# Fitting a minibinder to a DUF3090 family protein

A tyrosine stood out on one strand of the target, a bacterial DUF3090 family protein, with a helical face on one side and acidic loops nearby. A 71-residue minibinder was modelled against this site. All structures and effects described here were computed, with the predicted interface as the basis for judgment, and none was measured.

Target sequence: MAFEHHEFELLTVLVAEAIGEPGHRRFRLIAGTEGDLVSLWMEKEQLRALGLAVEQLIEQLGTAGYPVDDLQPDPAPLNGDVPPTAPEYVVSKMAIGYDDERHQLAIFAHDIEQDDDDAPVFAGRATLPAAMALAEEIARVVAAGRPRCPRCGAPIGPEGHVCPHNNGHLPWSPE

Starting binder: DDSYFLVNFPKPSGNILIVLFPGVTREELREELRRLLENEELRRIYRDYIDEDEDIEELIRRLVEAAFRQQ

Structure prediction before any mutation:
Amino acid sequence: MAFEHHEFELLTVLVAEAIGEPGHRRFRLIAGTEGDLVSLWMEKEQLRALGLAVEQLIEQLGTAGYPVDDLQPDPAPLNGDVPPTAPEYVVSKMAIGYDDERHQLAIFAHDIEQDDDDAPVFAGRATLPAAMALAEEIARVVAAGRPRCPRCGAPIGPEGHVCPHNNGHLPWSPE
Amino acid sequence: DDSYFLVNFPKPSGNILIVLFPGVTREELREELRRLLENEELRRIYRDYIDEDEDIEELIRRLVEAAFRQQ
Repeated sequence: MAFEHHEFELLTVLVAEAIGEPGHRRFRLIAGTEGDLVSLWMEKEQLRALGLAVEQLIEQLGTAGYPVDDLQPDPAPLNGDVPPTAPEYVVSKMAIGYDDERHQLAIFAHDIEQDDDDAPVFAGRATLPAAMALAEEIARVVAAGRPRCPRCGAPIGPEGHVCPHNNGHLPWSPE
Repeated sequence: DDSYFLVNFPKPSGNILIVLFPGVTREELREELRRLLENEELRRIYRDYIDEDEDIEELIRRLVEAAFRQQ
């Protein structure tokens, strides 16, 4: 059985976003080209892991002597809304690659309903500046969550939290 | 556990592959890596990013060790 596969030689749209209210957010990548976009839904920790993978890949290039200090983020933004007809997937597995001949990063994503042996539903290449911009955006999107306790650094839920550095008095809470 | 492993393949050629796996046991990670490396279609897609000359079982052993060392 063949799945539909979306392959892009160069992504001109590559963005991350969170949708919904705090505590109930959904996360996705939007990737493709004008008129040919794909939505890749994932959990917060999947998106965080992708951003870390891009940062690790760029760090690896710098260690190998690639002039990463000259790289500047250059976003591949979404102009307008995602069309309602754009394909949507729920991501199960992801990989990123770097092609030393093309100097481009590749992103691969599998859908949760695919068999383990299926080719990824999504494969797209991006410039390193666009990948760098994506990693920075992911960090911002993921960090837009609950405030953190100034004493211990743990996230503070809507009910507050019992801080381990609390001296046995009232639980610390925001305001 | 909500964490993900970043499994970084060795790359004498200068190419890089990083695969993102959910938090799993060592045994589960071995099976996922074996499936990726032994499947003809997946290997074709990722082949340009990893060296083909290495013993698959030795490669899996090293990748699993590195992934759990980073945790």

That tyrosine was target Tyr98. The binder's second strand paired with the target through backbone hydrogen bonds from Ile16, Ile18 and Leu20 to target Tyr98, Ile96 and Met94, respectively. Each round began from the best design so far, called the working design.

## Round 1: Ser3Pro

With Ser3Pro, the binder's predicted hold on the target was firmer than the starting design's. Ser3, in the binder's N-terminal loop, had made no lasting contact, whereas proline rested against target Glu45. Its ring restricts the backbone and may have steadied the loop. The substitution was kept.

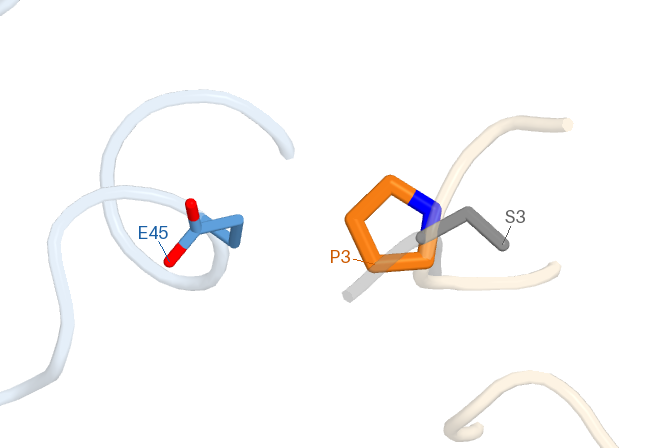
Ser3Pro beside target Glu45, with the old side chain gray, the new one orange and target residues blue. Only one of the repeated predictions is pictured each time, with dashes for its possible hydrogen bonds; the discussion ignores those that don't recur across predictions.

## Round 2: Gly14Arg and Tyr46Trp

For Gly14Arg with Tyr46Trp, predicted affinity fell relative to the working design. On the binder's second strand, arginine replaced glycine's faint contacts with target Tyr98 and Asp100, lying against Asp100 and hydrogen-bonding to target Tyr66. In the second helix, tryptophan met target Ala95 and Phe108, as tyrosine had. These contacts did not explain the decline, and both substitutions were dropped.

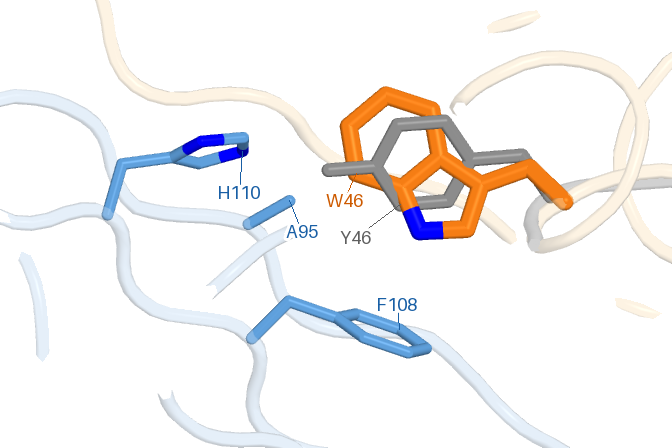
Tyr46Trp with target Ala95, Phe108 and His110.

## Round 3: Asn39Ala

Asn39Ala behaved in the prediction as a severely compromised binder and was discarded. Asn39, in the loop between the binder's helices, had leaned on target Asp117. The variant could not be placed reliably, so the cause was uncertain, though a polar side chain may help shape this loop.

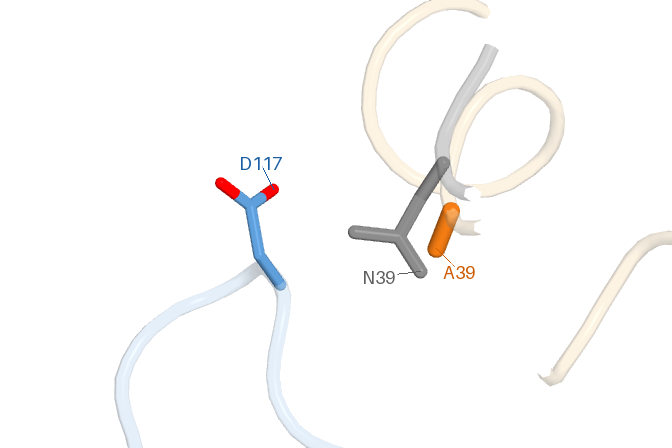
Asn39Ala near target Asp117, with the variant laid onto the earlier design's pose.

## Round 4: Leu20Val

The binder bearing Leu20Val was predicted to engage the target far less tightly than the working design. Leu20 had reached from the paired strand to target Ala49, Leu50 and Met94. Valine is shorter and branches next to the backbone, so it may have fitted poorly, but no trustworthy arrangement emerged to confirm this. Leucine stayed.

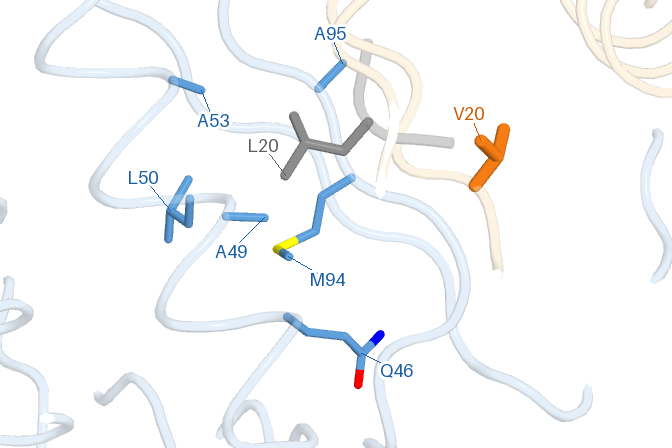
Leu20Val laid onto the earlier design's pose, among target Gln46, Ala49, Leu50, Ala53, Met94 and Ala95.

## Round 5: Leu17Phe

With Leu17Phe in place, the model suggested that the binder plausibly bound worse. Leu17, on the second strand, had grazed target Ala95, Ile96 and Gly97. Phenylalanine settled against Ala95, but binder Ile16 lost its packing with target Tyr98, and binder Asp48 approached the like-charged target Asp99. The ring may have displaced its surroundings, and it was not retained.

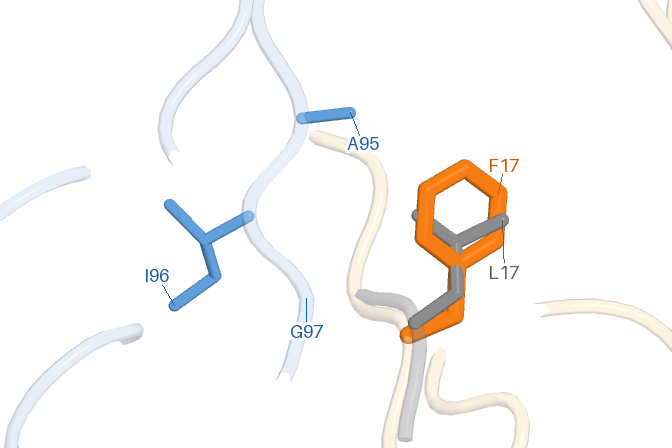
Leu17Phe beside target Ala95, Ile96 and Gly97.

## Round 6: Asn15Phe

The Asn15Phe variant's predicted hold was far looser than the working design's. Asn15, on the second strand, had hydrogen-bonded to the backbone of target Asp100, which a phenyl ring cannot do. That loss was a possible cause, although the variant's placement was too uncertain to tell. Asparagine remained.

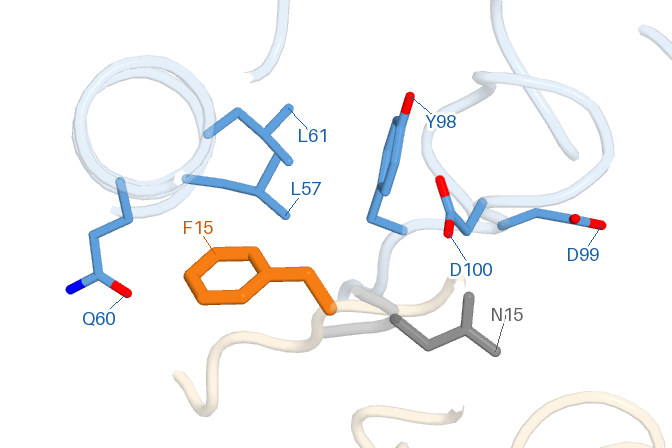
Asn15Phe with target Leu57, Gln60, Leu61, Tyr98, Asp99 and Asp100.

## Round 7: Asn8Met and Pro10Arg

For Asn8Met with Pro10Arg, predicted affinity rose. On the binder's first strand, methionine exchanged asparagine's hydrogen bond to target Gln60 for packing against Gln56 and Gln60. Arginine supplied a hydrogen bond to Gln60, which proline had only brushed. This division of labor apparently outweighed lost contacts at binder Pro3 and Ile16. Both were carried forward, with their separate contributions unknown.

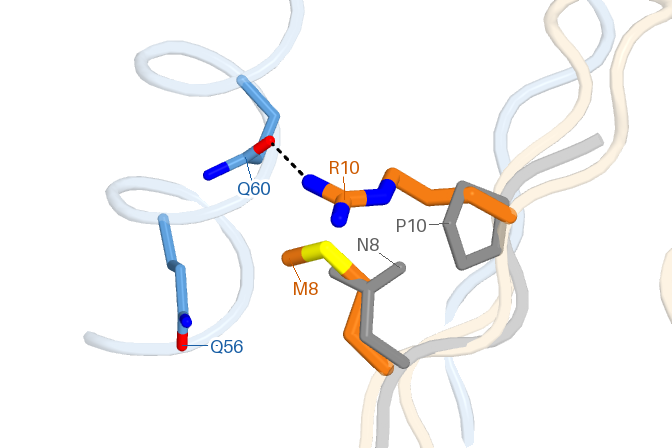
Asn8Met and Pro10Arg beside target Gln56 and Gln60.

## Round 8: Asn39Ser, Glu41Lys and Tyr49Phe

The variant combining Asn39Ser, Glu41Lys and Tyr49Phe behaved computationally as about the equal of the working design. Serine touched target Asp117 more lightly than asparagine had. Lysine, in the binder's second helix, lay against Asp117 as glutamate had, without a salt bridge. Phenylalanine preserved the loop tyrosine's contacts with target Gly97, Tyr98 and Phe108. The working design stood unchanged.

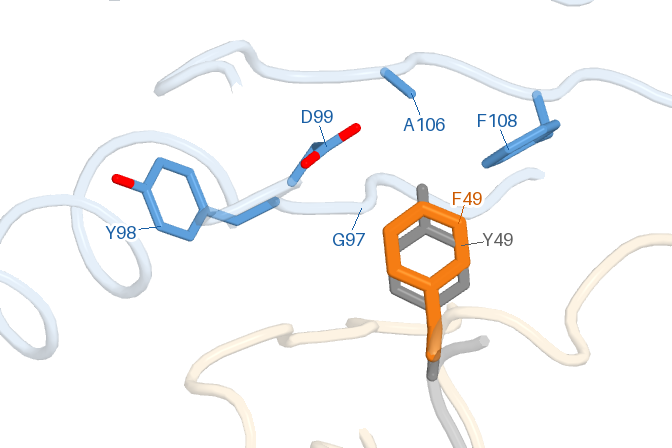
Tyr49Phe among target Gly97, Tyr98, Asp99, Ala106 and Phe108.

## Round 9: Leu6Phe

The Leu6Phe binder was expected to engage the target less tightly. Both side chains reached from the first strand to target Ala49, Leu52 and Ala53. With the larger ring, however, binder Leu20 shifted from target Leu50 to Ala53, and binder Ile18 and Tyr49 lost contacts. Extra bulk seemed to disturb neighboring packing, and leucine was retained.

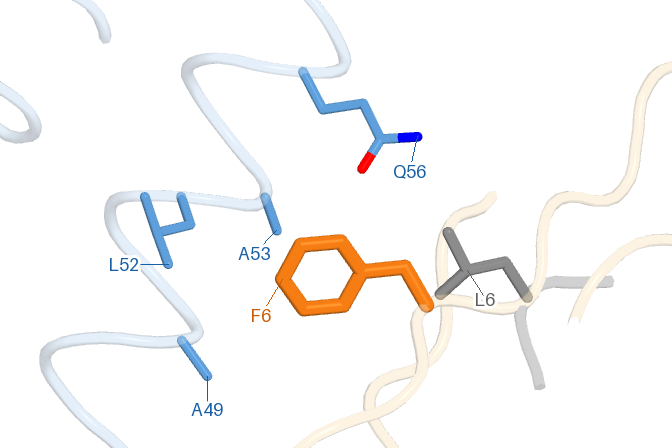
Leu6Phe against target Ala49, Leu52, Ala53 and Gln56.

## Round 10: Thr25Ser, Glu41Lys and Glu54Val

With Thr25Ser, Glu41Lys and Glu54Val, the prediction was plausibly better binding. Binder loop positions 25 and 54 made no persistent target contact before or after. Lys41 formed a salt bridge with target Asp117, replacing an acid beside an acid. This was a reasonable source of the gain, but lysine had brought neither bridge nor net gain in round 8, so its companions may have mattered. All three entered the working design.

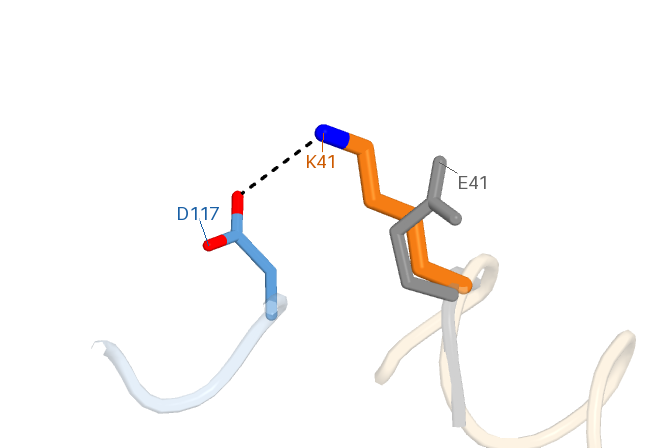
Glu41Lys beside target Asp117, with the old binder laid onto the new pose.

## Round 11: Leu20Ala

Leu20Ala loosened the predicted hold and was not kept. Alanine preserved the backbone hydrogen bond to target Met94 but gave up leucine's packing with Ala49, Leu50 and Met94, while binder Ile18 lost packing with target Ile96. Strand pairing alone seemed insufficient. Since the larger valine had suffered a steeper drop, shape probably mattered alongside size.

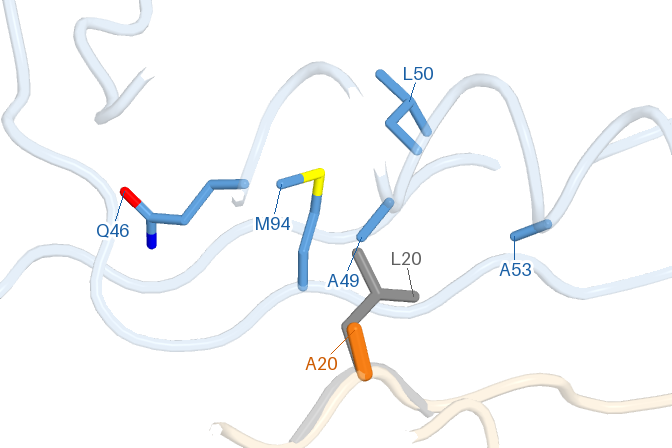
Leu20Ala with target Gln46, Ala49, Leu50, Ala53 and Met94.

## Round 12: Asn15Phe, Ile18Val and Tyr49Phe

For Asn15Phe, Ile18Val and Tyr49Phe together, predicted affinity fell sharply. Binder Phe15 lay against target Asp99 and Asp100 without asparagine's hydrogen bond. Val18 remained paired with target Ile96 but no longer reached Ala53 or Leu57, while Phe49 added contacts with target Asp99 and Ala106. Round 6 made Asn15Phe a likely contributor, although the shorter valine may also have hurt. None was adopted.

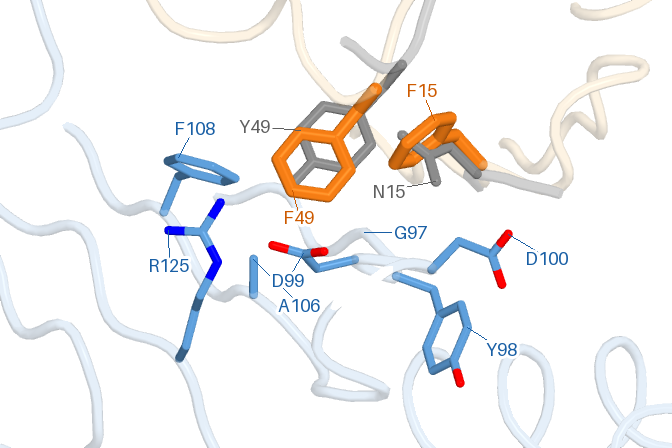
Tyr49Phe and Asn15Phe with target Gly97, Tyr98, Asp99, Asp100, Ala106, Phe108 and Arg125.

## Round 13: Ile45Ala

Ile45Ala behaved in the model as an improved binder and was carried forward. Isoleucine, in the second helix, had contacted target Ala119 and Pro120, whereas alanine met only Pro120. Meanwhile, binder Lys41 gained a salt bridge to target Asp118, and binder Leu42 reached Asp117. Removing bulk may have let the helix sit more comfortably against the acidic loop.

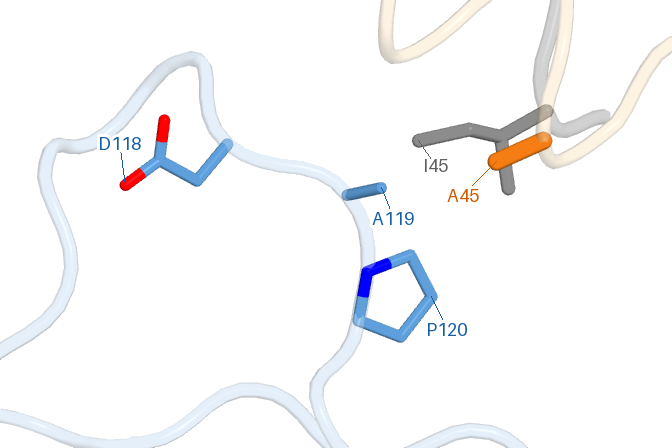
Ile45Ala beside target Asp118, Ala119 and Pro120.

## Round 14: Ile18Gln and Leu42Glu

The binder bearing Ile18Gln and Leu42Glu was predicted to engage the target much less tightly. Glutamine kept the backbone bond to target Ile96 but lost isoleucine's packing with Ala53, Leu57 and Ile96. In the second helix, Glu42 traded leucine's contact with target Asp117 for a salt bridge to Lys93 and contact with His110. The bridge perhaps could not repay the lost hydrophobic packing, though neither substitution was isolated. Both were dropped.

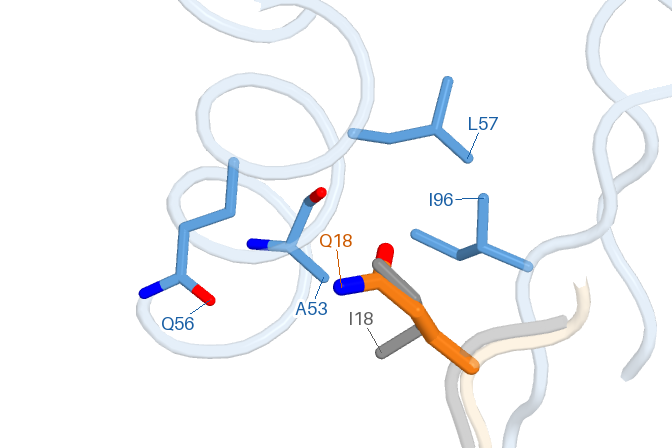
Ile18Gln among target Ala53, Gln56, Leu57 and Ile96.

## Round 15: Asp2Ser, Leu36Phe and Asn39Ser

With Asp2Ser, Leu36Phe and Asn39Ser, the model indicated plausibly unchanged binding. Binder Ser2 skimmed target Glu45 and Ala49, where aspartate had made no stable contact, and position 36 in the first helix still made none. Ser39 again lightened the contact with target Asp117, while binder Leu20 and Arg35 lost some packing. The working design was left as it was.

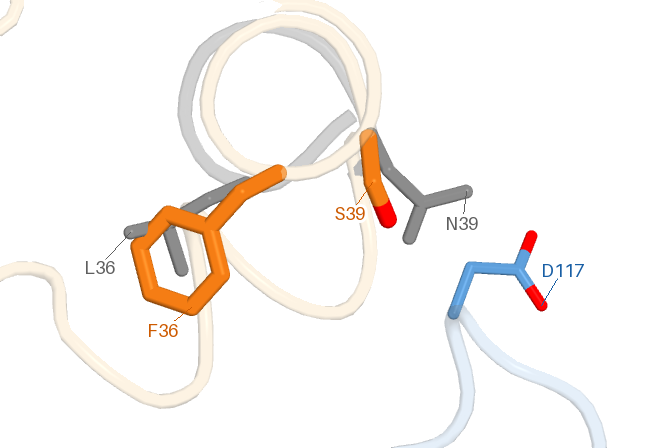
Asn39Ser and Leu36Phe, shown with target Asp117.

## The resulting design

The best design came from round 13 and carried Ser3Pro, Asn8Met, Pro10Arg, Thr25Ser, Glu41Lys, Ile45Ala and Glu54Val. It was predicted to bind far better than the starting design, with a confidently modelled interface.

Final binder: DDPYFLVMFRKPSGNILIVLFPGVSREELREELRRLLENEKLRRAYRDYIDEDVDIEELIRRLVEAAFRQQ

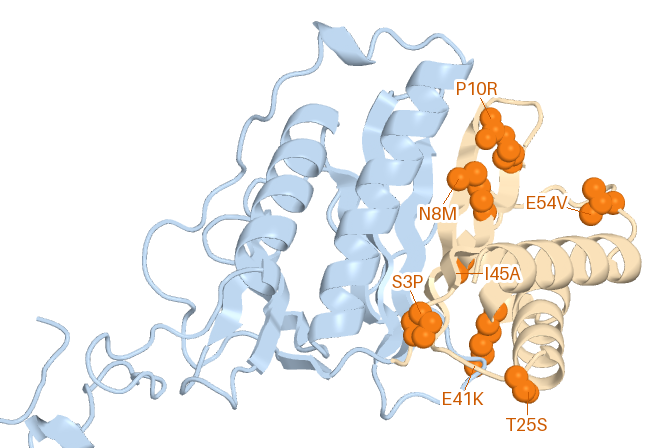
The final complex, with the target pale blue, the binder pale orange and side chains that differ from the start as orange spheres.

## What the target wanted

The predictions favored a binder strand paired with target Met94, Ile96 and Tyr98, supported by well-fitted aliphatic side chains. Binder Leu20 and, on less direct evidence, Ile18 suited the groove between the target's strand and helix, while Asn15 supplied a hydrogen bond to the Asp100 backbone. Binder Met8 and Arg10 together suited target Gln60, and Tyr46 and Tyr49 provided aromatic contacts around target Phe108.

Near target Asp117 and Asp118, the models favored a small residue at binder position 45, probably a positive charge at 41, and a polar residue at 39, where serine was tolerated in combinations but alanine alone was not. They argued against phenylalanine at binder positions 6, 15 and 17, against shortening Leu20 and, more tentatively, against shortening Ile18 or making it polar.